The starting design was a 92-residue helical minibinder, modelled against a bacterial phosphoglycerate mutase.

Target sequence: MASLIFLTHPEVVIDPDRPVPEWPLNATGRARMERFAERLADRDVSAVYASTERKAMDGAAIVAERLGLSYDTDEALGENDRSSTGFIAPPEFWDVVREFFGNPHESIRGWERAIDAQTRIVNAVSRILREDETSGDIVVVSHGGVGCLLTAHLQKVEIGRESRPSHPGGGCFIRIDRDTFALTQDWRTIEDGFVS

Starting binder: MNKKEFMEELEKAIEEAAKKHEGDEEELEEMKEAVRERANEYFDRVAKSPEEEVDKEDMLRKIQMYYEMLEHAVENGSLDLLKDMLAFGEYD

A model of the two together, with the target as the first chain:
């Protein structure tokens, strides 16, 4: 049964002096993605997509190269738009994220509202499922925030009540049935791999 | 940095973050243990074995993240806040 593998990018270079979407994967994140690409080579993966953010493209490039595929980008696969604040340093960042998920119909600090980001990511993934003409697994490299919002939709729960990635630093994935748009595997780390 | 070195540095950070504690000692110990468990799990996932040397700068930055999470949770007296921060992680 072919599935869409929605994958969150792993560790990045954090640079407060650069726009967050321009941050690349760091050495740890690249190594983790390379190991996961080896696992994906044992599957029938036929398409790779990424957001237009550097970290997601870095991850997709690693996967695509190992599999002998190219990847497509889609801005709609991006993280919730945080351009109104740019980088927010810890611990303030976590308070703002908590507000974001806790108040989905409000723009927190000018950020894209959680409800709008949810609509966007659901529509983007749905479009890929509808329009991708290949028959194998699809890999989508995206982000933790929108990944949680997508999961809330798939689980039919309120934003903030969804299952969350189990590993700080990203590199987690869920699986979605290509035909039904149903969640078939909850969050796992790329190290734990696939349930047989 | 291997796992022994990572956990030793983490313990220093945990004790430093805990210095501002003014509340329930049982809750403080629960907070410390949550951080230890998550950090222990993290290292095991990024390294092939406890003896593997993982990039020191990446690991020290991760320890700084755990310090900031714990310090913030201690200042707010909130284990729930800590659990949320550990679930959010450092992202994006």
């Amino acid at each position: 049964m072919a599935s869409l593998i929605f994958l969150t990018h792993p560790e990045v270079v954090i640079d407060p002096d650069r726009p967050v979407p321009e941050w690349p994967l760091n050495a740890t994140g690249r190594a983790r993605m390379e190991r996961f690409a080896e696992r994906l080579a044992d599957r029938d993966v036929s398409a790779v997509y990424a957001s237009t953010e550097r970290k997601a493209m870095d991850g997709a490039a690693i996967v695509a190269e190992r599999l002998g595929l190219s990847y497509d980008t889609d801005e709609a696969l991006g993280e919730n738009d945080r351009s109104s604040t740019g980088f927010i340093a810890p611990p303030e960042f976590w308070d703002v994220v908590r507000e974001f998920f806790g108040n989905p119909h409000e723009s927190i600090r000018g950020w894209e509202r959680a409800i709008d980001a949810q609509t966007r990511i659901v529509n983007a993934v749905s479009r890929i499922l509808r329009e991708d003409e290949t028959s194998g697994d699809i890999v989508v490299v995206s982000h933790g925030g929108v990944g949680c919002l997508l999961t809330a939709h798939l689980q039919k729960v309120e934003i903030g009540r969804e299952s969350r990635p189990s590993h700080p630093g990203g590199g987690c994935f869920i699986r979605i049935d290509r035909d039904t748009f149903a969640l078939t595997q909850d969050w796992r780390t790329i190290e734990d791999g696939f349930v047989s | 940095m291997n796992k022994k070195e990572f956990m030793e540095e983490l313990e220093k950070a945990i004790e430093e973050a805990a210095k501002k504690h003014e509340g329930d000692e049982e809750e403080l110990e629960e907070m410390k243990e949550a951080v230890r468990e998550r950090a222990n799990e993290y290292f095991d996932r990024v390294a092939k074995s406890p003896e593997e040397e993982v990039d020191k700068e990446d690991m020290l930055r991760k320890i700084q993240m755990y310090y900031e999470m714990l310090e913030h949770a201690v200042e707010n007296g909130s284990l729930d806040l800590l659990k949320d921060m550990l679930a959010f992680g450092e992202y994006d």

The binder's third and fourth helices gathered around the target helix carrying W94, D95 and R98. Its second helix lay against target E11, H167 and P168, and its tail reached toward target K55 and R82. Every structure and outcome here was a computed prediction, with no affinity measurement behind it. Each mutant carried substitutions in the binder and was compared with the incumbent, the best design up to that point.

## Mutant 1: H72→D

H72→D was predicted to impair binding severely. In the binder's third helix, H72 had packed against target P91 and D95 and hydrogen-bonded to D95. Aspartate kept only the P91 contact, and binder E68, L81 and F88 lost packing too. Replacing a hydrogen-bond donor with a negative charge beside an acidic partner was the likely problem.

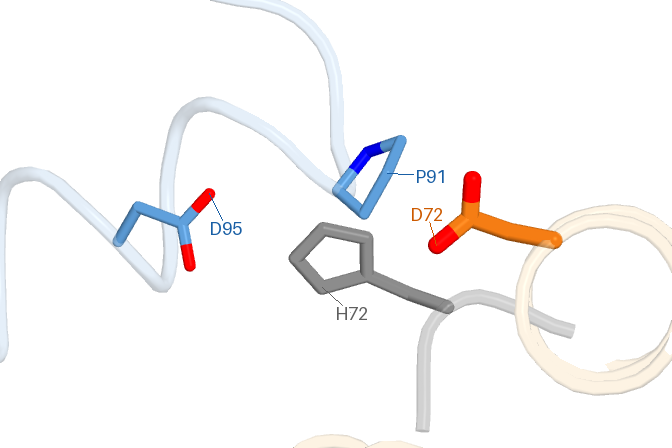
H72→D beside target P91 and D95, with the old side chain gray, the new one orange and target residues blue. In every panel, a dashed line is a polar contact in that particular model; only those that persist from model to model count as bonds in the text.

## Mutant 2: M69→L and D92→A

M69→L with D92→A scored far below the incumbent. Leucine still met target W94, but its third-helix neighbors M65 and E68 no longer did. At the binder's end, alanine rested on target W23, and the backbone hydrogen bond to target K55 disappeared. Branched leucine may have disturbed the fit around W94, though either substitution could have been responsible.

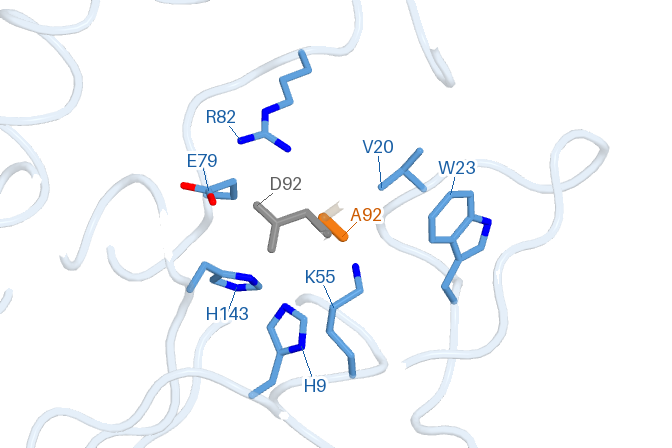
D92→A among target residues including W23, K55 and R82.

## Mutant 3: D58→Q and E68→A

The calculation strongly disfavored D58→Q with E68→A. Binder D58 had packed against target N26 and T28 and hydrogen-bonded to T28, while E68, further along the third helix, had touched W94. The mutant could not be placed reliably on the target, leaving no new contacts to interpret.

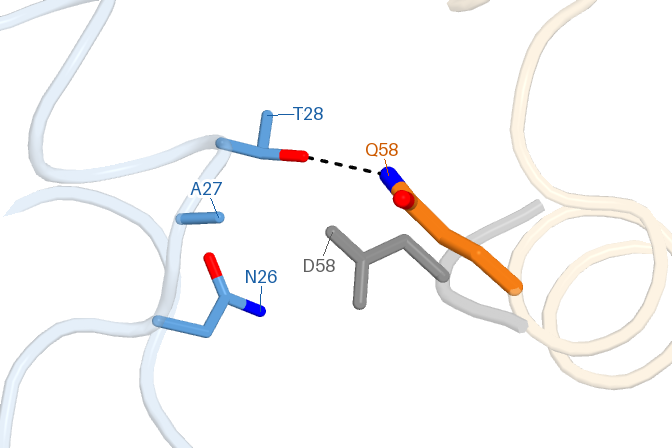
D58→Q near target N26, A27 and T28.

## Mutant 4: F88→V

F88→V left predicted binding essentially unchanged, and the incumbent stayed. The fourth-helix phenylalanine had covered target W94, V97, R98 and R164. Valine kept W94 and V97, while binder D84 picked up packing against R98. A smaller hydrophobic side chain apparently sufficed.

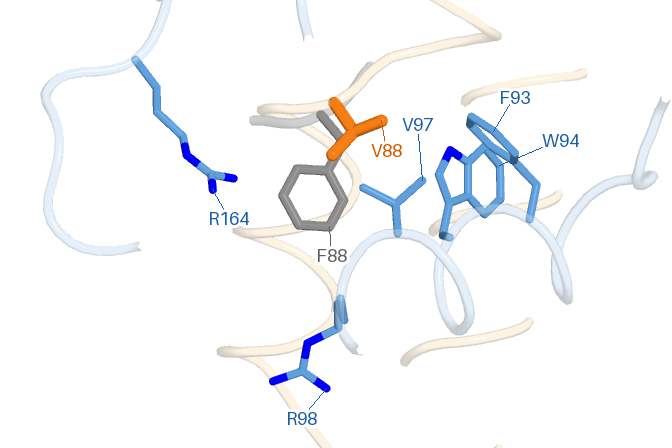
F88→V with target W94, V97, R98 and R164.

## Mutant 5: D58→N and M69→V

Together, D58→N and M69→V were predicted to diminish binding sharply, and no dependable bound arrangement emerged. Asparagine removed the charge facing target N26 and T28, while valine shortened the side chain facing W94 and suits helices less well than methionine. Their effects could not be separated.

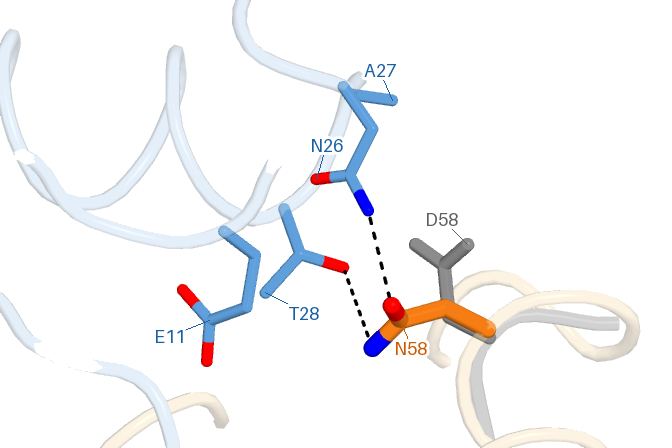
D58→N near target E11, N26, A27 and T28.

## Mutant 6: E41→Q and L86→M

E41→Q plus L86→M scored below the incumbent. Binder position 41, in the second helix, had no persistent target contact in either form, and position 86, in the fourth, only grazed target P168. Elsewhere, binder Y91 lost target V97 and D58 gained a hydrogen bond to the target's A27 backbone. These contacts offered no clear explanation.

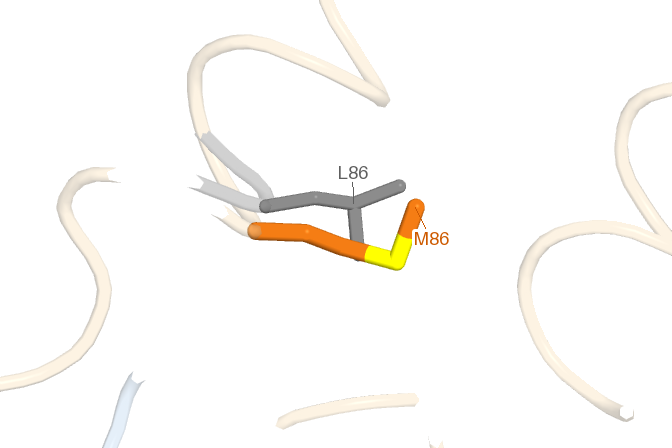
L86→M, with no target residue close enough to be drawn.

## Mutant 7: Y42→Q and L81→V

Y42→Q with L81→V was heavily disfavored by the calculation. The second-helix tyrosine had hydrogen-bonded to target E11 and packed against E11, H167 and P168, whereas glutamine merely brushed the H167 loop. In the fourth helix, valine hardly reached target R98, which leucine had packed against. A new salt bridge from binder K62 to target E11 evidently did not compensate, and binder D58 now sat near that same negative charge.

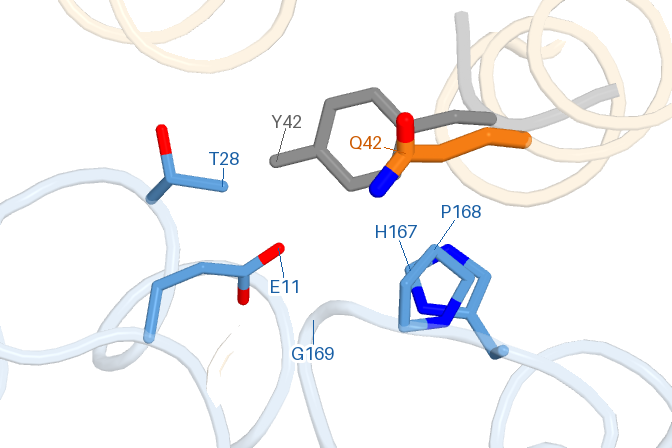
Y42→Q facing target E11, H167, P168 and G169.

## Mutant 8: D58→H and L81→E

Combining D58→H with L81→E was predicted to impair binding greatly. Histidine brought a bulky ring to the site facing target N26 and T28, and glutamate replaced a hydrophobic contact with target R98. Opposite charges might have seemed a natural match there, but the model gave no trustworthy placement in which to check.

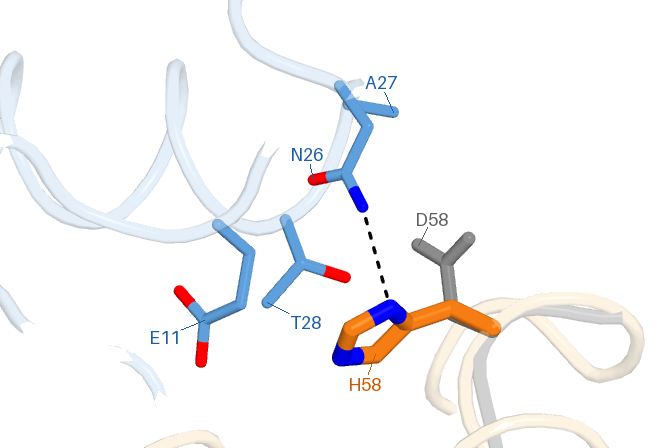
D58→H near target E11, N26, A27 and T28.

## Mutant 9: L81→V

L81→V alone scored far below the incumbent. The only notable contact change was that packing against target R98 dwindled to a light touch. Leucine probably had the reach to cover arginine's hydrocarbon stem, and it is also the better helix former. This substitution could therefore have accounted for mutant 7, leaving the cost of Y42→Q unknown.

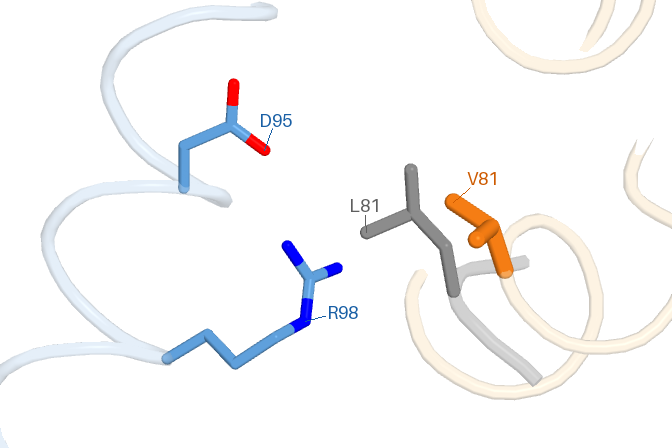
L81→V beside target D95 and R98.

## Mutant 10: H72→V and G89→P

Predicted binding fell steeply with H72→V and G89→P. Valine kept target P91 but lost D95. Binder G89, just past the fourth helix, had made a backbone hydrogen bond to target W94, while proline only skimmed F93 and P168. Proline restricts the backbone and valine's side chain cannot hydrogen-bond, so either could have contributed.

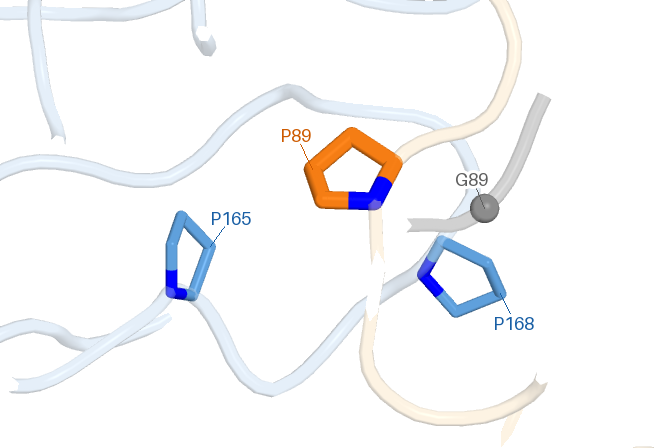
G89→P near target P165 and P168.

## Mutant 11: H72→L and D84→W

The pair H72→L and D84→W was predicted to diminish binding greatly. Leucine also kept target P91 and lost D95. In the fourth helix, tryptophan traded a salt bridge with target R98 for packing on W94, V97 and R98, and binder F88 shifted from R98 to F101. The extra packing apparently could not replace the lost polar interactions, though neither substitution was isolated.

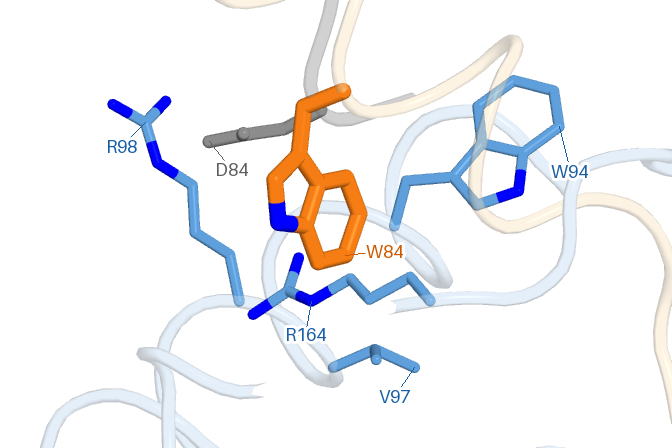
D84→W against target W94, V97, R98 and R164.

## Mutant 12: E68→L

E68→L was predicted to improve binding, and this mutant became the incumbent. Glutamate had touched target W94, whereas leucine packed against both W94 and P90. Binder D84 also gained packing on target R98. A tryptophan and a proline present a largely nonpolar surface, which plausibly suited leucine better than a carboxylate.

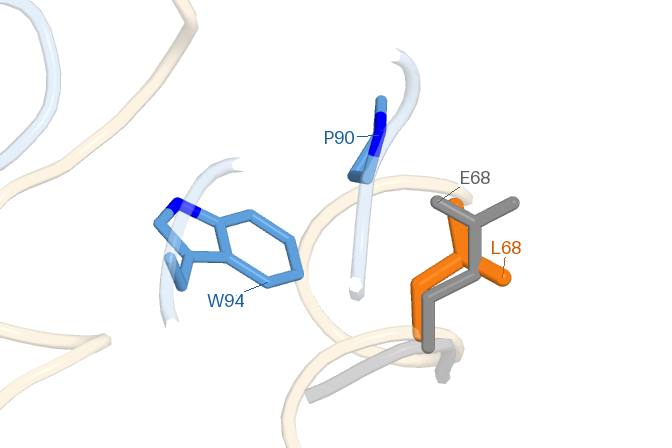
E68→L beside target P90 and W94.

## Mutant 13: F88→Q

F88→Q scored below the new incumbent. Glutamine retained target W94 and V97 but lost R98. Valine had kept the same partners without a penalty, albeit in the earlier background, so burying a polar amide was a likelier cause than losing the ring.

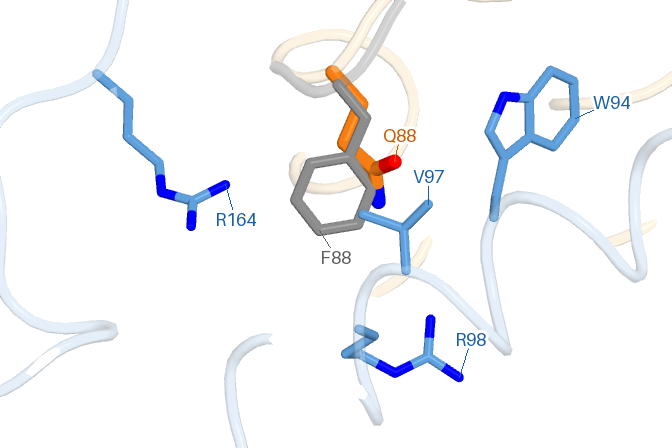
F88→Q with target W94, V97, R98 and R164.

## Mutant 14: L86→I

The calculation was indifferent to L86→I, which was not kept. Both isomers only grazed target P168, consistent with a peripheral position that tolerated this change of shape.

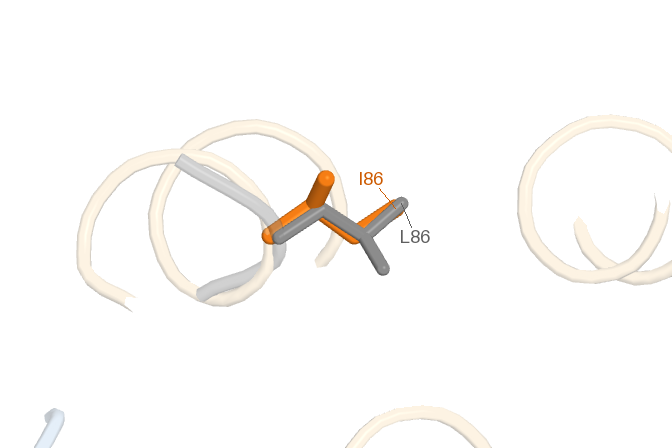
L86→I, with no target residue near enough to appear.

## Mutant 15: K62→W and Y91→P

K62→W with Y91→P was predicted to boost binding, and both joined L68 in the incumbent. In the third helix, lysine had scarcely touched target E11 and G169, while tryptophan packed on P168 and G169. The tail's Y91, which by then lay against target W23, gave way to a proline nestled against target F87, P90 and F93.

Binder E90 also gained a hydrogen bond to the target's V12 backbone and packing on I14, and Y42 picked up target P168 as binder R38 lost it. The broad indole may have covered the loop better, and proline may have steadied the tail, but neither was tested alone.

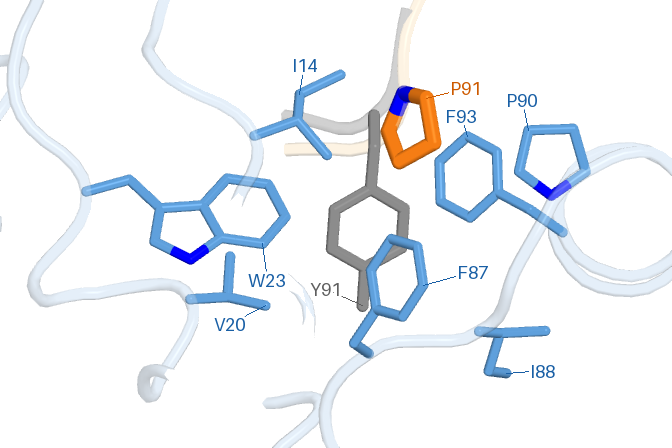
Y91→P among target residues including W23, F87, P90 and F93.

## Mutant 16: K48→E

K48→E scored level with the incumbent and was not adopted. The loop lysine had made only glancing contact with target R35. Glutamate packed against it, and binder R45 gained a hydrogen bond to target T189. No salt bridge to R35 appeared, perhaps explaining why the charge reversal achieved so little.

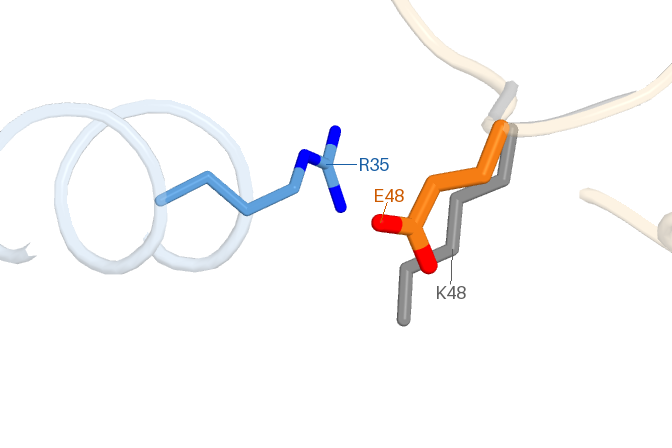
K48→E beside target R35.

## The final design

The best design was mutant 15, carrying K62→W, E68→L and Y91→P. It scored far above the start, with a confidently modelled interface.

Final binder: MNKKEFMEELEKAIEEAAKKHEGDEEELEEMKEAVRERANEYFDRVAKSPEEEVDKEDMLRWIQMYYLMLEHAVENGSLDLLKDMLAFGEPD

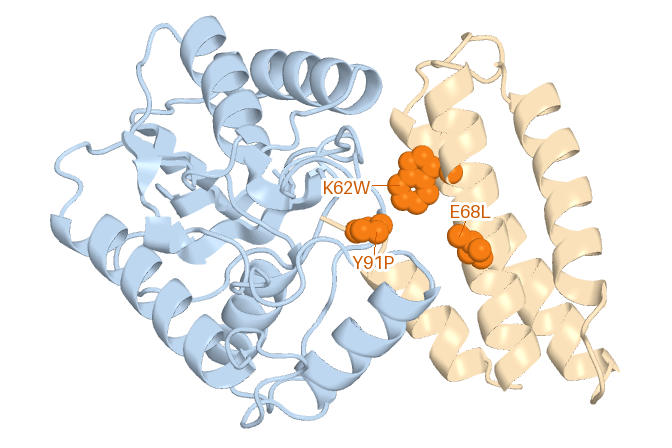
The final complex, with the target pale blue, the binder pale orange and side chains that differ from the start as orange spheres.

## What this target wanted

The predictions favored a hydrophobic surround for target W94, supplied by binder M65, L68, M69, M85 and F88. Leucine at 68 was the only improvement traced to a single substitution. Position 88 accepted a smaller nonpolar residue but fared worse with glutamine. Beside target R98, the calculation preferred leucine at 81 over valine, and the best design kept D84's salt bridge.

The calculation also favored histidine at binder 72, hydrogen-bonded to target D95, with aspartate a particularly poor replacement. Tryptophan at 62 over target P168 and G169 was favored jointly with proline at 91 against the target's F87, P90 and F93. Binder Y42 and R45 carried the contacts around target H167, and the tail's D92 ended up salt-bridged to target R82.

Binder Y42, D58, M69, D84, G89 and D92 looked worth keeping, though each was changed only in a double mutant. Overall, the predictions favored adding nonpolar cover over the target's prolines and aromatic rings, while avoiding the loss of established hydrogen bonds or of the packing on R98.